# A minibinder interface on a Rhabditida NAD_binding_2 domain-containing protein

A phenylalanine on a strand of the target lies where both halves of the binding site meet: the minibinder pairs a strand with its backbone and lays a helix against its ring. The target is a NAD_binding_2 domain-containing protein from Rhabditida, possibly a single domain of it, and the binder has 70 residues.

Target sequence: MSFDEKDKADIAVIGLAVMGQNLILNMLEKGFVVCVYNRTVSKVDDFLANEGKGLRALGAHSLSELAEVLKKPRRIMLMVKAGQPVDAMISSILPFLDRGDIIIDGGNSEYTDTARRCTELKEKNIRFVGCGVSGGEEGTVLRFTVSCSAM

Starting binder sequence: DVVTVGGLTTSDIRDPSDEEAINEFLEAIKNGEGEQELVIHVKKSKKETIDLYVNQLFRILDALDEAEKQ

This is the structural model for those sequences.
């Protein structure tokens, strides 16, 4: 086991609003190493100094750094507002990804956006998972949509 | 309670602990059988819901890793 591999992150989470932080903390509690990133980079330092203090969270201050600290295949979860922000983040990170890397959209994206993204990313050999959460206290719905390669 | 494979709707309600249906979904992912969808209706606390979400997400990610090796 190389020292480098053992210290790399199992997953990256982009977006440090309440739901993003809750997911990160749950992943850390389960023993995963999590790389955290946010478009407002100072929020990364804030999270690590507060909610993430003493936990196995790594901060990335650029998307290139995020890609460097992840185990391969990379697992990158987007906790950003649905719609154009998701497409913008995908476009920004794609240059740093390799064949077989996985993008996870944790926003509550529309079905048509999810289907389009699956198709577009498949052409680039990048795998895509949509995983939305909807509903209220009594009726929460978890929806996982997975782009599969043709066999 | 029914969890279905192949993009089916929320009308199929199933207990999130129903491993048979979840395993069928995960197996389809491992085999690359087109676009797949899993819908889980959760009547749990926020903490338990997040726990379930993260658990299923990583099972999906592990299945995707297995599919890539094929």
């Amino acid at each position: 086991m190389s020292f480098d591999e053992k210290d790399k992150a199992d997953i990256a989470v982009i977006g440090l609003a309440v739901m993003g932080q809750n997911l990160i903390l749950n992943m850390l509690e389960k023993g995963f190493v999590v790389c955290v990133y946010n478009r407002t980079v100072s929020k990364v330092d804030d999270f690590l100094a507060n909610e993430g203090k003493g936990l196995r969270a790594l901060g990335a201050h650029s998307l290139s750094e995020l890609a460097e600290v992840l185990k391969k295949p990379r697992r990158i979860m987007l906790m950003v507002k649905a719609g154009q922000p998701v497409d913008a983040m995908i476009s920004s990170i794609l240059p740093f990804l390799d064949r077989g890397d996985i993008i996870i959209d944790g926003g509550n994206s529309e079905y048509t956006d999810t289907a389009r993204r699956c198709t577009e990313l498949k052409e680039k050999n990048i795998r895509f998972v949509g995983c939305g959460v909807s509903g209220g206290e009594e009726g929460t719905v978890l929806r996982f949509t997975v782009s599969c390669s043709a066999m | 309670d029914v969890v279905t494979v192949g993009g089916l709707t929320t009308s199929d309600i199933r207990d999130p602990s129903d491993e048979e249906a979840i395993n069928e979904f995960l197996e389809a992912i491992k085999n690359g059988e087109g676009e797949q969808e899993l819908v889980i209706h959760v009547k749990k606390s926020k903490k338990e819901t997040i726990d379930l979400y993260v658990n299923q997400l990583f099972r999906i990610l592990d299945a995707l890793d297995e599919a890539e090796k094929q």

All structures here are models, and all binding effects are predicted from them, not measured.

The phenylalanine is target F144. Binder strand 3 runs alongside target T140 to V146, while helix 2 covers a hydrophobic surface that includes target M27, M77 and I104 and is bordered by the basic K30, R75 and R127. Each variant is made from, and compared with, the best design so far.

## Helix 2 and the loop before strand 3

The swaps D51->E and V54->I, early in helix 2, leave the score essentially unchanged. Binder E51 keeps the salt bridge to target K30 and adds a hydrogen bond to N26. Binder I54 touches target N26, M27 and K30, as valine does, and also reaches L23. These added contacts bring no evident benefit, and the starting design is retained.

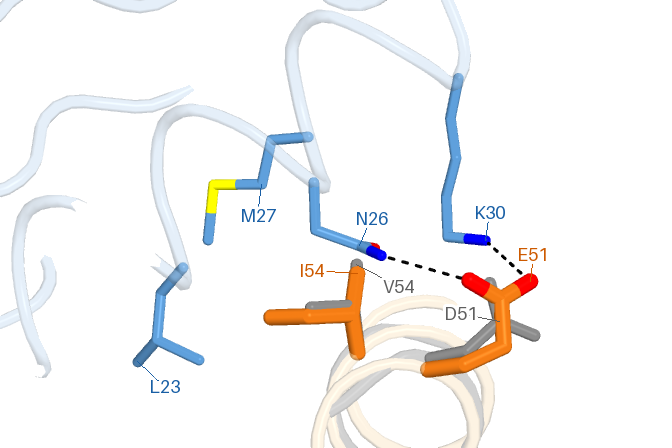
Binder swaps D51->E and V54->I beside target L23, N26, M27 and K30, with old side chains in gray, new ones in orange and target residues in blue. These views use one predicted model apiece and draw its polar contacts as dashes; the text goes by what most predictions agree on, which may be fewer bonds.

E35->A, in the loop before strand 3, is predicted to stabilize the complex and is carried forward. The glutamate only grazes target C118 and V146, and alanine is similarly peripheral, near V146 and S147. Elsewhere, binder Y53 loses its hydrogen bond to the target C131 backbone, and binder L64 its packing against target R127 and V146. The contacts do not explain the gain, although shedding an unpaired charge may help.

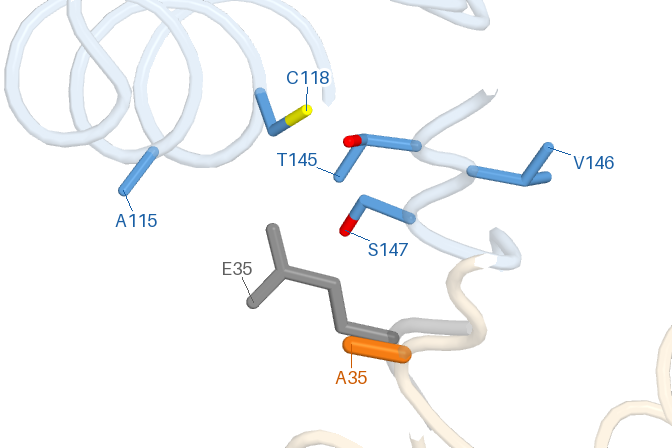
Binder swap E35->A with target A115, C118, T145, V146 and S147.

Toward the far end of helix 2, D62->S is predicted to be tolerated, without an advantage, and is not kept. Aspartate forms a salt bridge with target R75, whereas serine finds no lasting partner, and the bridge from binder D65 to target R127 also disappears. D65 still pairs with target R75, which may make a second acid there dispensable.

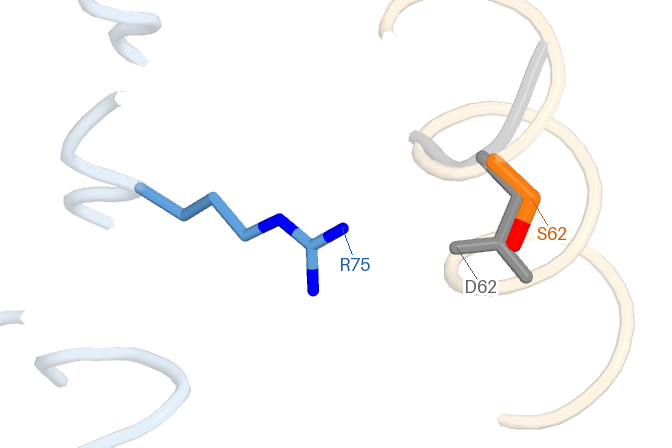
Binder swap D62->S with target R75.

## Strand 3 and helix 1

A variant combining I29->L in helix 1 with L38->F in strand 3 is inferior by the score and is discarded. Binder residue 29 still rests against target V146, and residue 38 keeps both its backbone hydrogen bond and its packing with target F144. No lost contact accounts for the decline. The larger ring or the altered branching may fit less well, but the two effects cannot be separated.

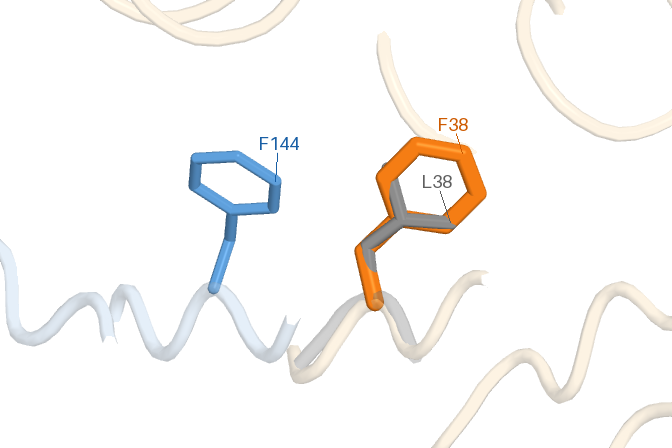
Binder swap L38->F with target F144.

I40->N, further along strand 3, is predicted to destabilize the complex, so isoleucine stays. Both residues make the same backbone hydrogen bond to target L142. Other contacts shift, with binder F25 reaching target V146 and binder I50 replacing Y53 against target M19. A plausible cost lies within the binder: isoleucine is hydrophobic and favors strands, while asparagine may support the paired strand poorly.

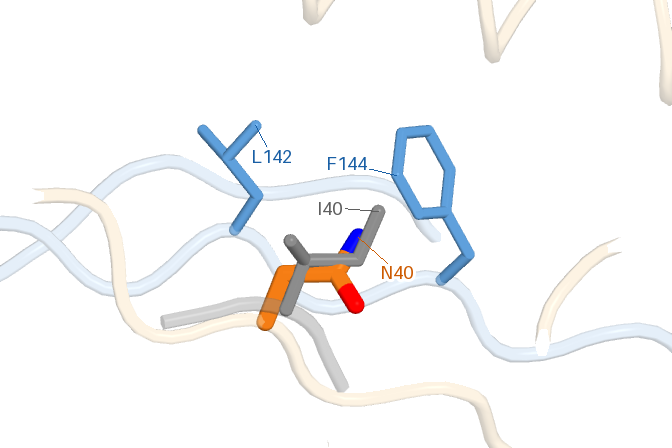
Binder swap I40->N with target L142 and F144.

## The central face of helix 2

The helix 2 swap Q56->I is superior by the score and joins the best design so far. Like glutamine, isoleucine lies against target F144. Binder L64 regains contact with target V146, while binder N55 gives up its hydrogen bond to target K30. A compact side chain may sit more easily beside the ring than a long, flexible glutamine, though the unchanged partner leaves the reason uncertain.

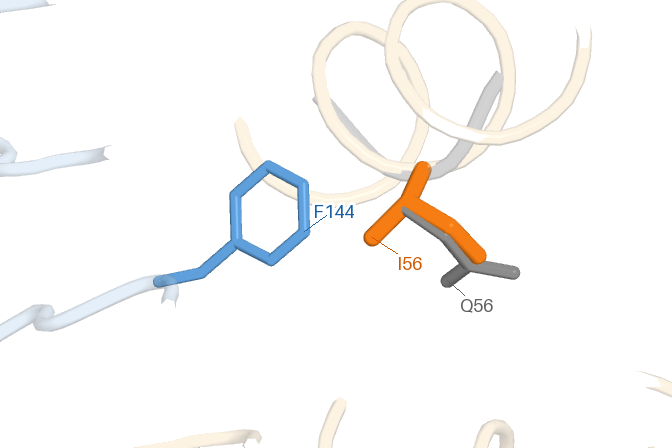
Binder swap Q56->I with target F144.

Together, I50->Q and L57->M in helix 2 are predicted to be advantageous, and both are carried forward. Binder Q50 preserves the packing against target N22 and N26, extends it to L23 and hydrogen-bonds to N26, as suits an amide among amides. The flexible binder M57 stays on target M77 but exchanges I104 for C131. Nearby, binder K47 gains a salt bridge to target E29, while binder V54 leaves target M27. Either swap, or both, could supply the improvement.

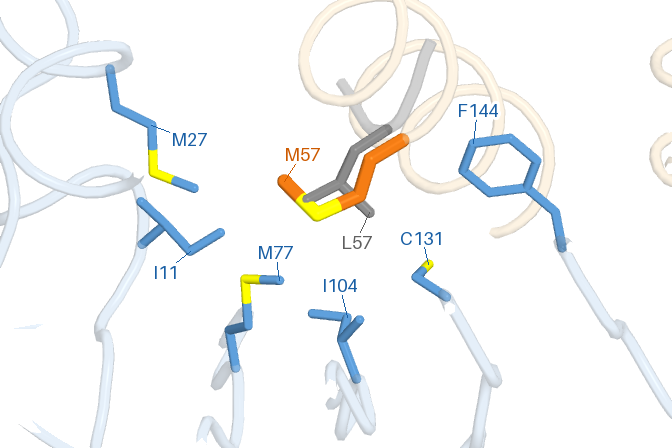
Binder swap L57->M with target I11, M27, M77, I104, C131 and F144.

With Q50->H, near the start of the helix, the score is about level, and glutamine is retained. Histidine keeps target N22 and L23 and picks up M19, but loses both packing and hydrogen bonding to N26. Binder V54 returns to target M27. The hydrogen bond therefore seems either minor or replaceable by packing.

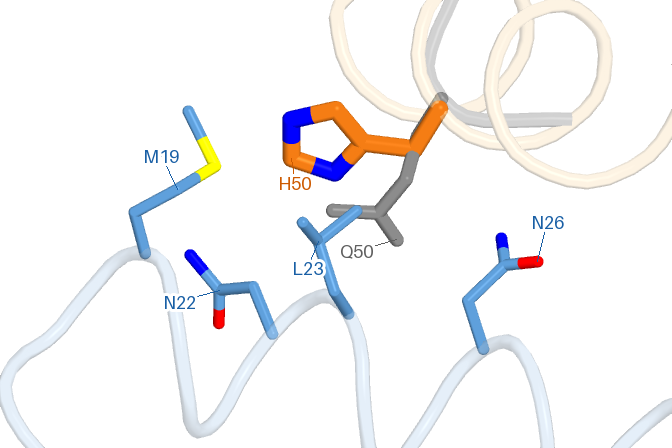
Binder swap Q50->H with target M19, N22, L23 and N26.

F58->Y, in mid-helix, is predicted to be neutral and is not adopted. Phenylalanine sits among target I11, M27 and F32. Tyrosine holds I11 and F32, and binder M57 takes up the contact with target M27. This hydrophobic patch appears to accept either aromatic ring, with no benefit from the hydroxyl.

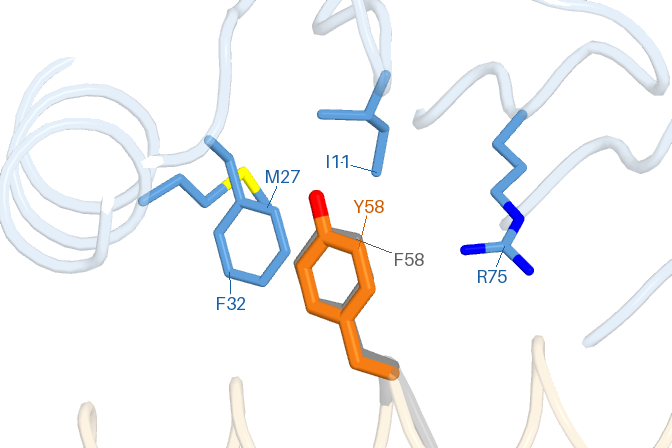
Binder swap F58->Y with target I11, M27, F32 and R75.

Pairing A35->V in the loop with F58->R in helix 2 is predicted to be damaging, and neither swap is kept. Valine, like alanine, only brushes the target. Arginine retains target F32 but loses I11 and M27, and binder Y53 and M57 lose their respective hydrogen bond and packing with target C131. Placing a charge in a hydrophobic patch is the likelier cause, although a contribution from the loop cannot be excluded.

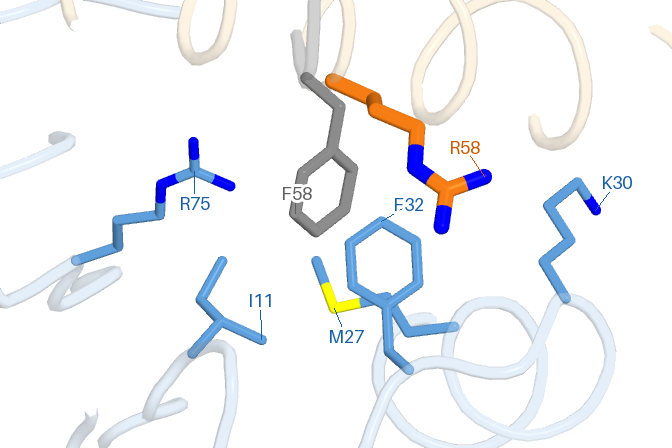
Binder swap F58->R with target I11, M27, K30, F32 and R75.

## The C-terminal part of helix 2

D62->A makes no appreciable difference to the score, and aspartate remains. Alanine cannot form the salt bridge to target R75 and has no consistent contact of its own. Binder E68 also stops packing against target R127. As with serine, the result suggests that the charge at position 62 contributes little.

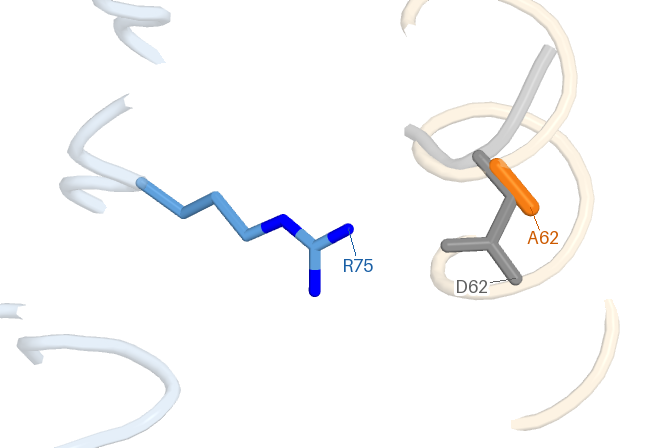
Binder swap D62->A with target R75.

The nearby swap L64->Q is predicted to be tolerated but offers no gain, so it is set aside. Leucine touches target I102 and has a backbone hydrogen bond with R127, whereas glutamine lacks that bond and lies against I102 and V129. At the other end of the helix, binder Q50 loses target L23 and N26. Glutamine's methylene groups may substitute for some of leucine's nonpolar surface.

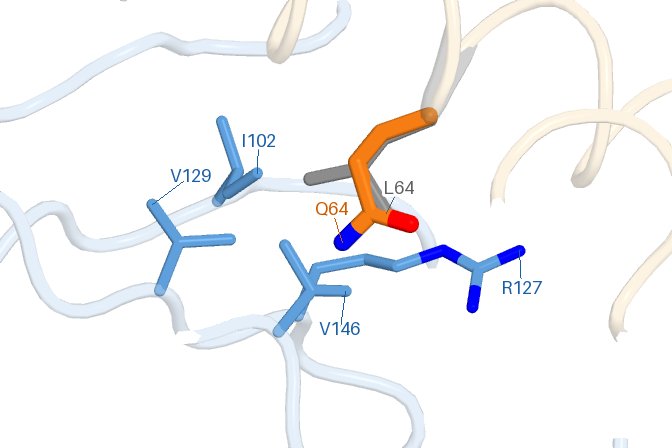
Binder swap L64->Q with target I102, R127, V129 and V146.

## The middle and N-terminal end of helix 2

I56->V, in mid-helix, scores on a par with the best design so far, which keeps its isoleucine. Valine still reaches target F144, and the only loss is the distant packing of binder E68 against target R127. The extra carbon of isoleucine appears unnecessary.

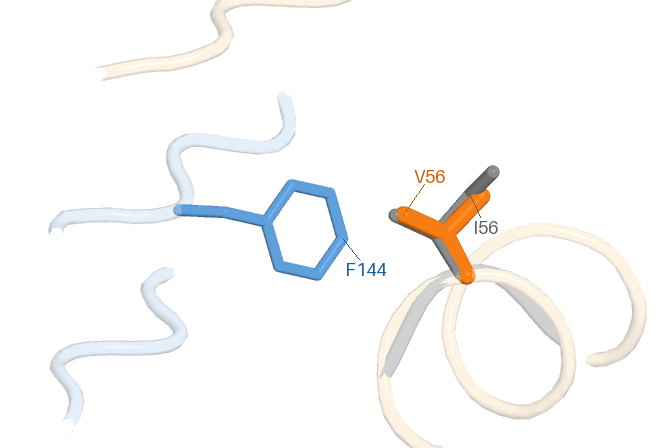
Binder swap I56->V with target F144.

For I56->N combined with F58->Y, the predicted stability is again about the same, and neither is adopted. Asparagine maintains contact with target F144, and tyrosine again keeps target I11 and F32 but not M27. Binder V54 gains target M27, while binder Q50 loses target L23 and N26. Since tyrosine alone is neutral, position 56 seems to accept a small polar residue, so hydrophobicity alone is unlikely to explain the earlier gain over glutamine.

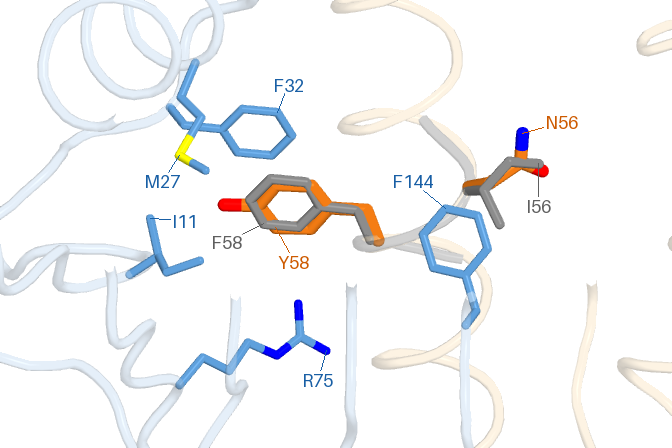
Binder swaps I56->N and F58->Y with target I11, M27, F32, R75 and F144.

The charge reversal K47->D, at the start of helix 2, is neither superior nor inferior by the score, and lysine stays. Lysine forms a salt bridge with target E29 but also lies near the like-charged K30, while aspartate engages neither. Binder Q50 moves its hydrogen bond from target N26 to the N22 backbone. The attraction and repulsion felt by lysine may roughly cancel.

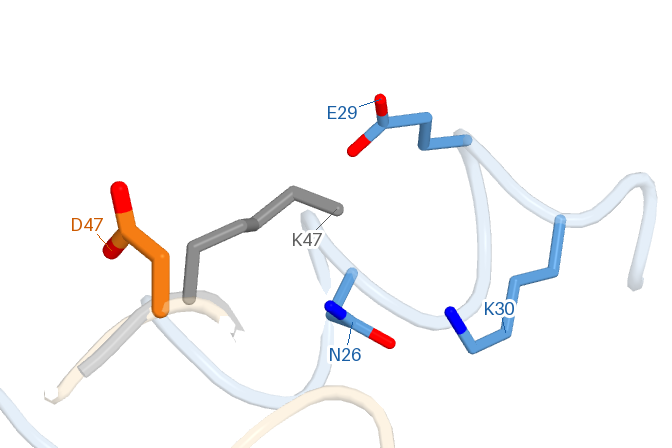
Binder swap K47->D with target N26, E29 and K30.

## The middle of strand 3

The adjacent swaps V39->I and I40->W are predicted to destabilize the complex severely and are rejected. Binder residue 39 still lies against target R143, and residue 40 keeps its backbone hydrogen bond to target L142. Around them, binder F25 and H41 gain target F144 and V141, respectively, binder L8 loses target Y111, and binder Q50 loses its packing with target L23 and hydrogen bond to N26. The bulky tryptophan may distort how the binder sits. That would agree with the sensitivity of position 40 to asparagine, but neither swap is tested alone.

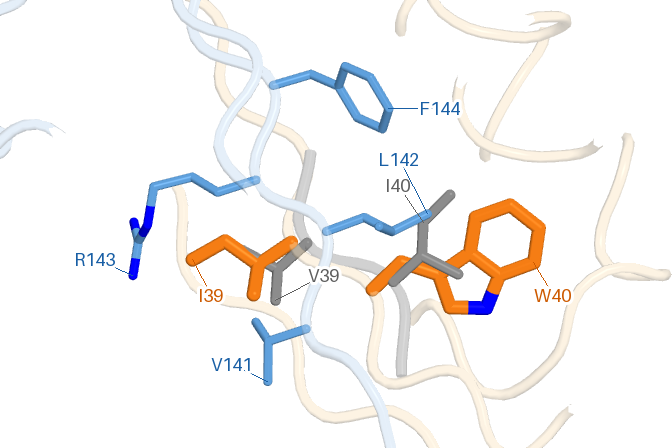
Binder swaps V39->I and I40->W with target V141, L142, R143 and F144.

## The whole interface

The best design overall carries E35->A, I50->Q, Q56->I and L57->M. It is far superior to the starting design by the score, and its interface is predicted with confidence.

Final binder sequence: DVVTVGGLTTSDIRDPSDEEAINEFLEAIKNGEGAQELVIHVKKSKKETQDLYVNIMFRILDALDEAEKQ

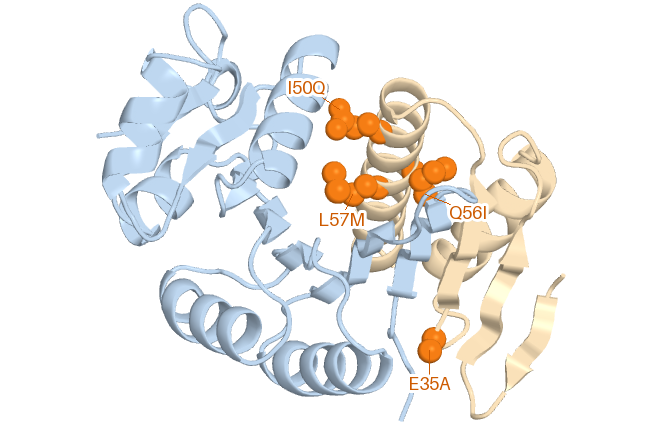
The final complex, with the target in pale blue, the binder in pale orange and the side chains that differ from the start as orange spheres.

The predictions favor a binder that pairs the backbone of residues 36, 38, 40 and 42 with target V146, F144, L142 and T140. Medium-sized aliphatic side chains suit the middle of this strand, particularly isoleucine at 40. Asparagine there is disfavored, as are the paired swaps that put an aromatic ring at 38 or 40, even though the backbone bonds survive.

On helix 2, the favored face is largely hydrophobic. Binder Y53, I60 and L61, which are never varied, cover the target from F144 across to I102, and an aromatic ring at 58 suits the patch at target I11 and F32, where arginine is probably best avoided. The predictions also favor methionine at 57 together with glutamine at 50, where histidine serves about as well. Position 56 prefers isoleucine to glutamine but accepts smaller residues, and loop position 35 prefers alanine to glutamate. The salt bridges from binder positions 47 and 62 can each be given up at little predicted cost.